The target was a CPXCG motif-containing cysteine-rich protein from Pseudomonadota: MATTIENYFQPGWRDQLHTCAACEWKGSSRAMVMELDEDATEYDCPVCENPMLVVLHPDLAQVRAAAAEGNAEAQEQLDIVASAPRPE

The starting binder was a nanobody (VHH) of 117 residues: QVQLVESGGGLVQAGGSLRLSCAASGITLSYYPVAWYRQDPGKQRALVARILRDGRTNYDDSVKGRFTISRDNAKNTVHLQMNSLKPEDTAVYYCNALLPVARWSYWGQGTQVTVSS

Predicted structure:
Amino acid sequence: MATTIENYFQPGWRDQLHTCAACEWKGSSRAMVMELDEDATEYDCPVCENPMLVVLHPDLAQVRAAAAEGNAEAQEQLDIVASAPRPE
Amino acid sequence: QVQLVESGGGLVQAGGSLRLSCAASGITLSYYPVAWYRQDPGKQRALVARILRDGRTNYDDSVKGRFTISRDNAKNTVHLQMNSLKPEDTAVYYCNALLPVARWSYWGQGTQVTVSS
């Protein structure tokens, strides 16, 4: 079954090893087949495409919390949202 | 203010190559999903290639093995190397960056690629 990562800024999830339940392939998200959706990035086994990982995109509360802990990516997301109302 | 600027398009013979560039300001491209889309007249933009923060890439089946997306973090630039070009690759190509918290997409102005037989 696919593992869900609910904290986009959780340290180390990109290096975490997973084993495919269908074909026993083992690896991290760096080696999986990915699809980017609006609310999440989905990762599938590169051998059999069995779903392995779903990473939820952050909400504003998560971005604020990560920025408060010193996360540079989160701080930039906050700065962009605060200074620009919407893309053209 | 976020700005994306594409360059490197042009006219090329079938079988040739082009390298598209997307330079950004106001946004650090290495933090976010960045993609190249293409648009044919009268059609919706279609994904060609995408690169994620961790370097993971995804390609449309029609370009696999011929196109390579890459990122130059020092120059805040994303590239699309287009090899073995075909007339059906003719389109306007757009750079896109996704800001995950807001689900906002930023787009460049587009660069025309024309492949003649």

Residues are numbered sequentially along each chain, not by an antibody convention. None of these binders was made or assayed, so every structure and every effect on binding is a prediction.

The site combined helices, strands and loops. The binder's CDR1 lay mainly against a target helix bearing E73, E76, Q77 and I80. CDR2 covered the target's M34 and reached R14 and R30, while CDR3 spanned the target's E38, the stretch from H57 to V63, and the tail around P87. Each candidate was built from, and compared with, the best design up to that point, called the working design.

## Candidate 1: position 56

Substituting R to G at position 56, in CDR2, raised predicted affinity. The arginine had lain against the target's R30, M32 and M34 and hydrogen-bonded to the M32 backbone. Glycine only grazed R30 and M34, but the binder's D54 gained further contact with R30. Removing a bulky positive side chain beside the target's positive R30 may have been worth more than the lost contacts. G56 entered the working design.

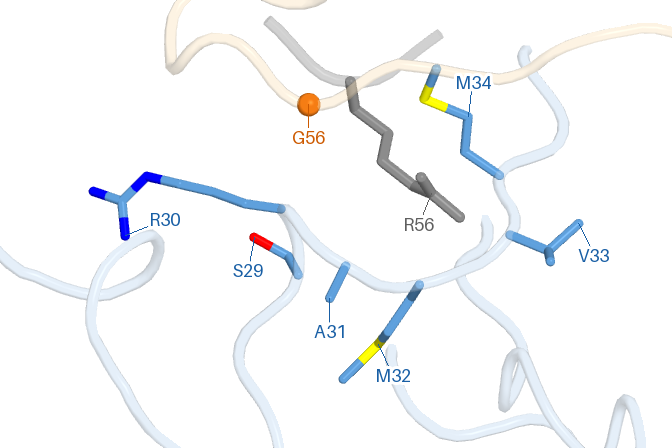
R to G at position 56 beside target residues S29 to M34, with the old side chain in gray, the new one in orange and the target's residues in blue. These views use one predicted model apiece and draw its polar contacts as dashes; some don't hold up in repeat predictions, and the text doesn't count them.

## Candidate 2: position 99

The substitution L to R at position 99, in CDR3, was computed to be highly unfavorable. Leucine had rested against the target's Q77 and I80, whereas the arginine variant could not be placed reliably on the target. A long, charged side chain was probably a poor partner for the nonpolar I80. L99 stayed.

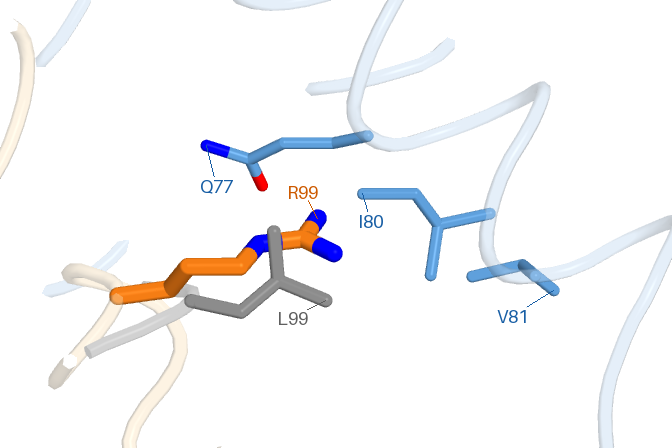
L to R at position 99, with the target's Q77, I80 and V81.

## Candidate 3: position 33

With P to S at position 33, in CDR1, predicted affinity fell sharply. Proline had touched the target's L36, and no dependable complex emerged with serine. Serine is more polar and leaves the backbone freer, so the cost may have come from poorer nonpolar contact, a looser loop or both. The proline was retained.

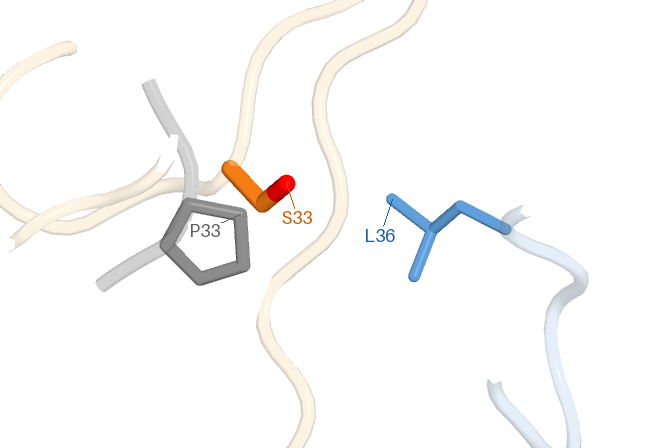
P to S at position 33, with the target's L36.

## Candidate 4: position 54

Changing D to Y at position 54, in CDR2, was predicted to impair binding. Aspartate had contacted the target's R14 and R30, with a backbone hydrogen bond to R30. Tyrosine still touched both arginines but lost that bond. A small acidic residue plausibly suited this positive patch better than a large neutral ring, and D54 remained.

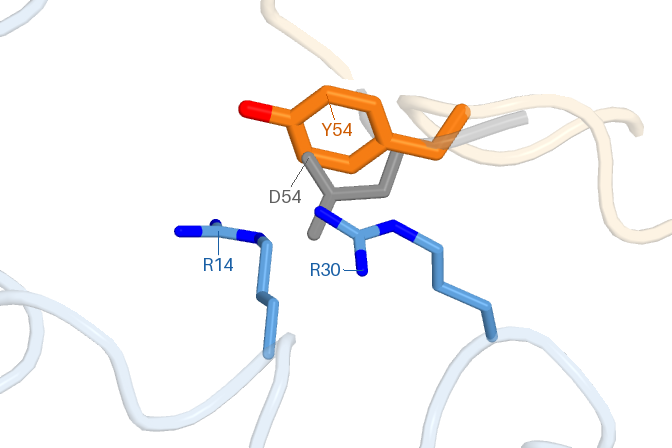
D to Y at position 54, with the target's R14 and R30.

## Candidate 5: positions 28, 32 and 56

This candidate combined T to I at position 28, Y to F at position 32 and G to R at position 56. It was predicted to bind far more weakly, and its placement was uncertain. The binder's T28 and Y32 had both hydrogen-bonded to the target's E76, and both replacements lacked a hydroxyl group. Depriving E76 of partners was one possible cause, but arginine had also returned to position 56, so no single substitution could be blamed. None was kept.

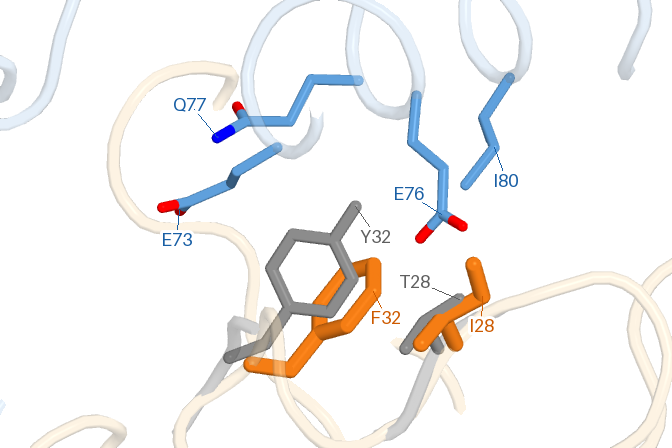
Y to F at position 32 and T to I at position 28, laid onto the earlier design's pose, with the target's E73, E76, Q77 and I80.

## Candidate 6: positions 31, 50 and 56

Together, Y to R at position 31, R to F at position 50 and G to Y at position 56 lowered predicted affinity greatly. In the working design, Y31 lay along the target's A72, E73 and E76, R50 contacted M34 and L36, and G56 left room near R30. The variant had no credible binding mode. Losing one ring from the helix or crowding two near M34 might have been responsible, and all three substitutions were discarded.

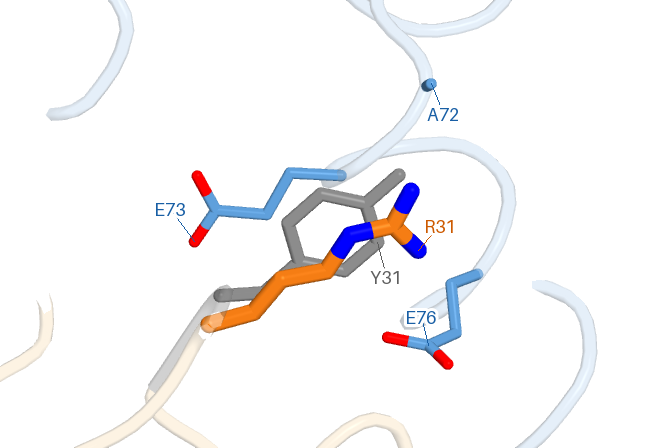
Y to R at position 31, with the target's A72, E73 and E76.

## Candidate 7: position 31

Substituting Y to W at position 31, in CDR1, left predicted affinity about the same. Tryptophan covered the same target residues as tyrosine: A72, E73 and E76. Either flat aromatic side chain apparently suited this helix surface, and the working design kept Y31.

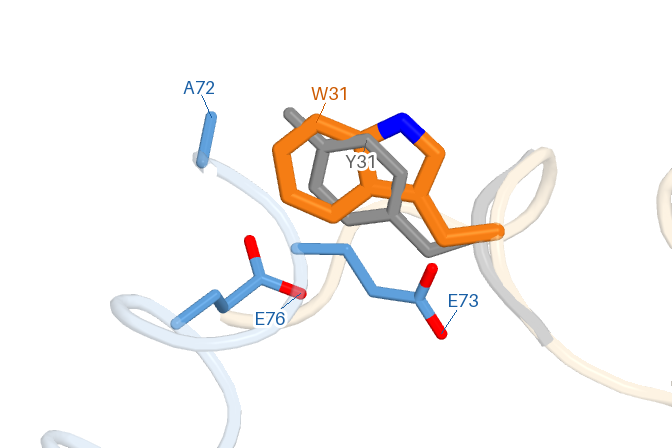
Y to W at position 31, with the target's A72, E73 and E76.

## Candidate 8: positions 55, 100 and 103

The combination of G to D at position 55, P to L at position 100 and R to Y at position 103 was predicted to improve binding. Position 55, in CDR2, had no persistent target contact before or after. In CDR3, leucine kept proline's contacts with the target's H57 and P58 and also reached Y8. Tyrosine gave up arginine's salt bridge to the target's D39, stayed against E38, and added L36 and D37. Broader contact by CDR3 could have explained the gain, although this candidate did not separate the contributions. All three were carried forward.

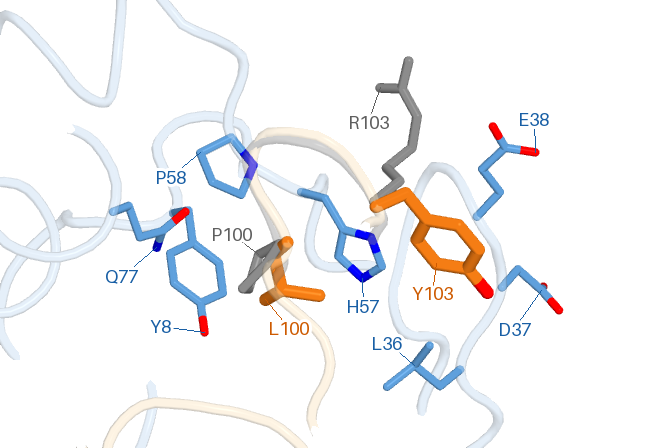
P to L at position 100 and R to Y at position 103, with the target's Y8, L36, D37, E38, H57, P58 and Q77.

## Candidate 9: position 103

The reversal Y to R at position 103 was computed to be roughly neutral. Arginine traded tyrosine's contacts with the target's L36 and D37 for a salt bridge to E38 and a hydrogen bond to its backbone. Elsewhere, the binder's D54 gained a hydrogen bond to the target's Y43, and its R50 lost contact with M34. The acidic loop seemed to accept either a ring or a positive charge, which suggested that the previous gain owed more to position 55, position 100 or both. Y103 stayed.

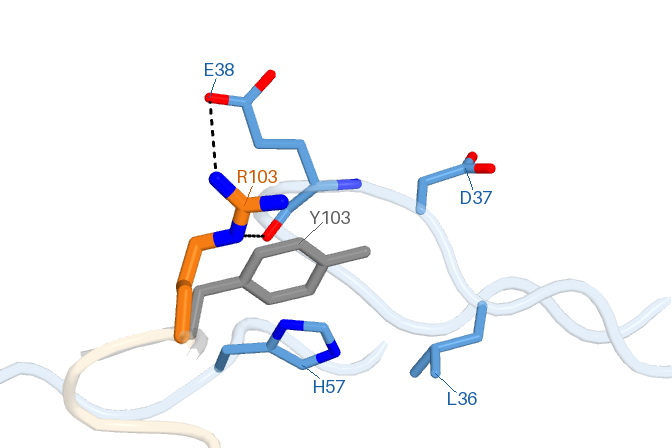
Y to R at position 103, with the target's L36, D37, E38 and H57.

## Candidate 10: positions 28, 54 and 101

Predicted affinity dropped steeply with T to A at position 28, D to T at position 54 and V to T at position 101. T28 had hydrogen-bonded to the target's E76, and D54 to S29 and R30. V101 had nestled among the target's D59, L60, V63 and Q77. The substitutions removed a hydroxyl, removed a charge and put a polar group in a partly nonpolar pocket. With no trustworthy complex to inspect, their effects could not be separated, and the working design was unchanged.

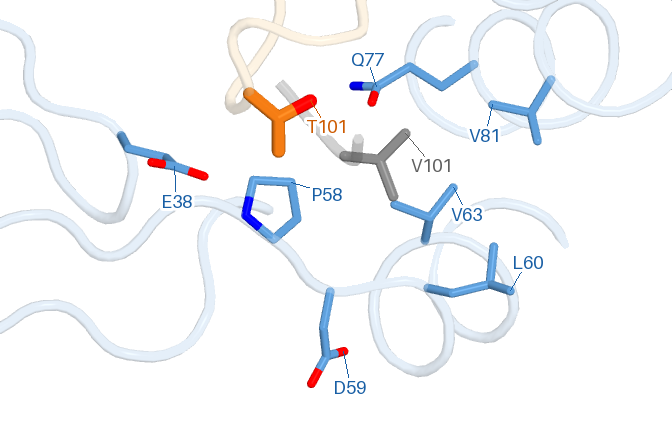
V to T at position 101, laid onto the earlier design's pose, with the target's E38, P58, D59, L60, V63, Q77 and V81.

## Candidate 11: positions 100, 101 and 105

Three CDR3 substitutions, L to G at position 100, V to T at position 101 and S to G at position 105, were predicted to impair binding severely. L100 had contacted the target's Y8, H57 and P58, and V101 had sat beside L60 and V63, while S105 only brushed P87. The variant's position on the target was unresolved. It offered less nonpolar surface, and two glycines may have made the loop too flexible. It was set aside.

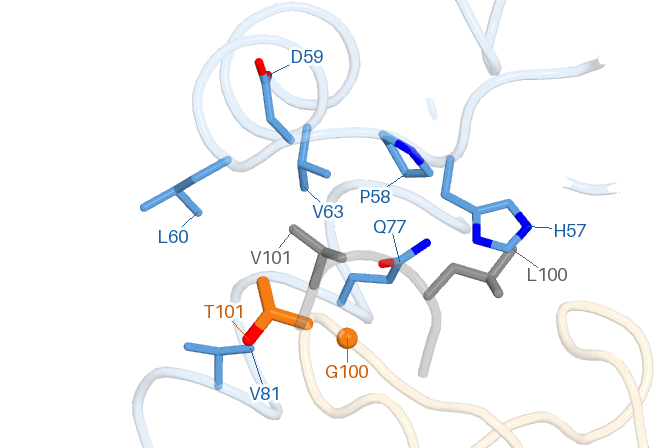
V to T at position 101 and L to G at position 100, laid onto the earlier design's pose, with the target's H57, P58, D59, L60, V63, Q77 and V81.

## Candidate 12: positions 50, 52 and 106

Combining R to Y at position 50, L to F at position 52 and Y to S at position 106 was computed to be strongly unfavorable. R50 had met the target's M34 and L36, L52 had met M34 and Y43, and Y106 had covered I80 and P87. No convincing arrangement was found for the variant. Two rings may have crowded M34, or serine may have left I80 and P87 exposed. None of the three was adopted.

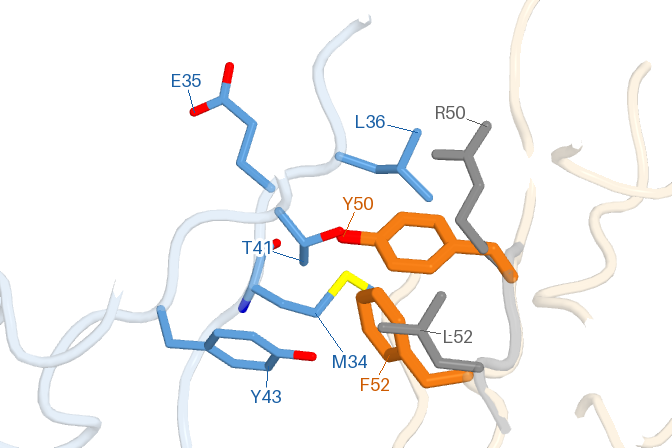
L to F at position 52 and R to Y at position 50, laid onto the earlier design's pose, with the target's M34, E35, L36, T41 and Y43.

## Candidate 13: position 32

With Y to H at position 32, in CDR1, the nanobody was predicted to bind more tightly. Histidine preserved the hydrogen bond to the target's E76 but shed tyrosine's broader contact with E76 and Q77. The binder's D54 also gained a hydrogen bond to the target's Y43, although that bond had appeared in candidate 9 without a benefit. The contacts did not fully explain the gain; perhaps a smaller polar ring fitted the helix more easily. H32 joined the working design.

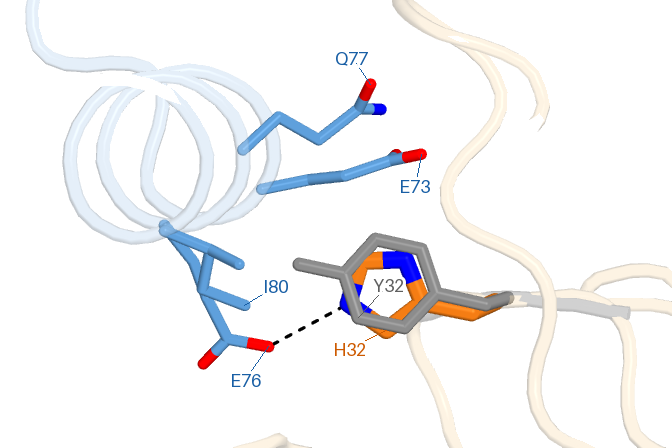
Y to H at position 32, with the target's E73, E76, Q77 and I80.

## Candidate 14: positions 56, 100 and 103

The reversals G to R at position 56, L to P at position 100 and Y to R at position 103 caused a large fall in predicted affinity. They removed the space near the target's R30, the leucine reaching Y8 and the ring against L36 to E38, and the modelled complex became unreliable. Because R103 alone had been tolerated, the other two were likelier causes, though the substitutions may have interacted. The working design stood.

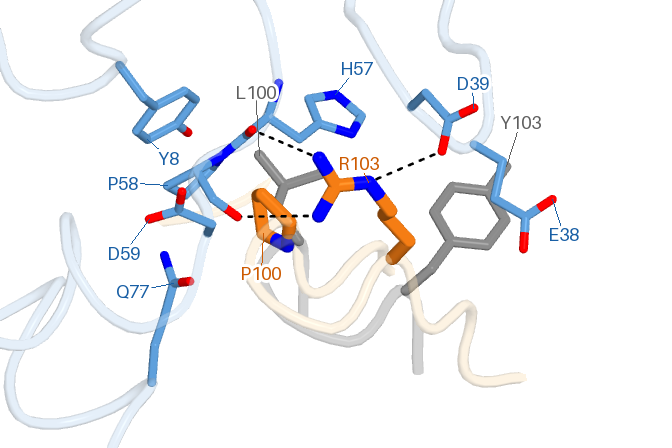
L to P at position 100 and Y to R at position 103, with the target's Y8, E38, D39, H57, P58, D59 and Q77.

## Candidate 15: position 101

The substitution V to L at position 101, in CDR3, was computed to be unfavorable. Leucine retained valine's contacts with the target's D59, L60, V63 and Q77, including the backbone hydrogen bond to Q77, and added V81. The contacts alone did not explain the loss, but the pocket may have fitted the shorter valine better. V101 was kept.

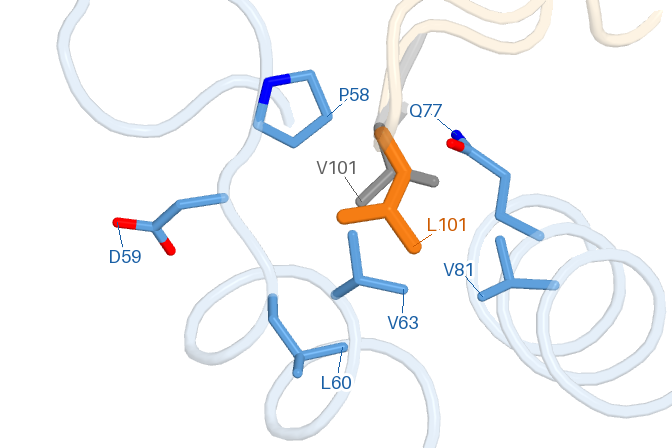
V to L at position 101, with the target's P58, D59, L60, V63, Q77 and V81.

## Candidate 16: position 31

Changing Y to K at position 31 was predicted to weaken binding greatly. Tyrosine had spanned the target's A72, E73 and E76, whereas lysine touched only E73 and formed no salt bridge. Since tryptophan had been tolerated, this acidic surface appeared to favor a broad ring over a complementary charge. Y31 remained.

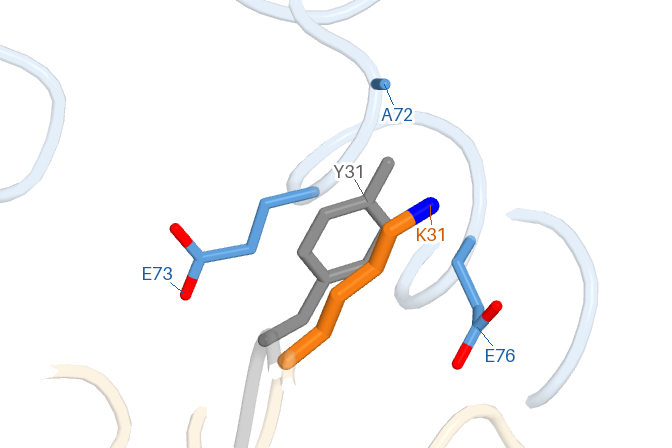
Y to K at position 31, with the target's A72, E73 and E76.

## The final design

The best design was candidate 13: QVQLVESGGGLVQAGGSLRLSCAASGITLSYHPVAWYRQDPGKQRALVARILRDDGTNYDDSVKGRFTISRDNAKNTVHLQMNSLKPEDTAVYYCNALLLVAYWSYWGQGTQVTVSS

It differed from the start by H32, D55, G56, L100 and Y103. Its interface was modelled with confidence, and it was predicted to bind far more tightly than the starting nanobody.

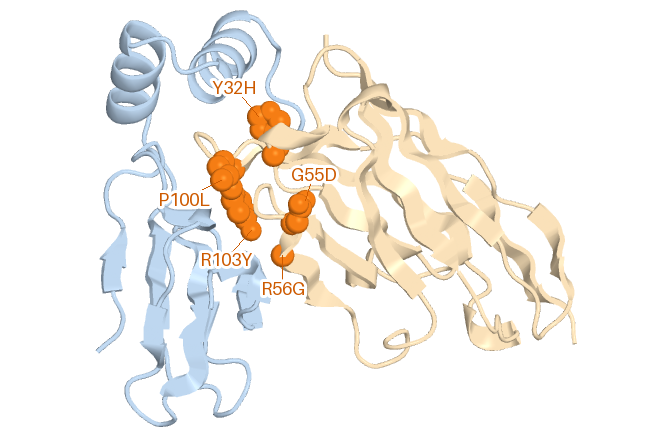
The whole final complex, with the target in pale blue, the binder in pale orange and the side chains that differ from the start as orange spheres.

## What the predictions favored

Along the target's E73 to I80 helix, the predictions favored an aromatic residue at binder position 31, histidine at 32 to hydrogen-bond with E76, and leucine at 99 against I80. The binder's T28 also bonded to E76, R53 paired with E73, and W104 and Y106 covered the target's tail, although none of these was changed alone.

Near the target's L36, proline was preferred at binder position 33. Beside R14 and R30, the predictions favored aspartate at 54 and glycine at 56. In CDR3, valine suited the pocket at 101, leucine at 100 belonged to a favorable combination, and 103 accepted tyrosine or arginine.

The single changes to avoid were lysine at 31, serine at 33, tyrosine at 54, arginine at 99 and leucine at 101, along with a return to arginine at 56. Overall, the predictions favored side chains matched to the local shape and polarity of the target, and neither added contacts nor an opposite charge guaranteed a gain.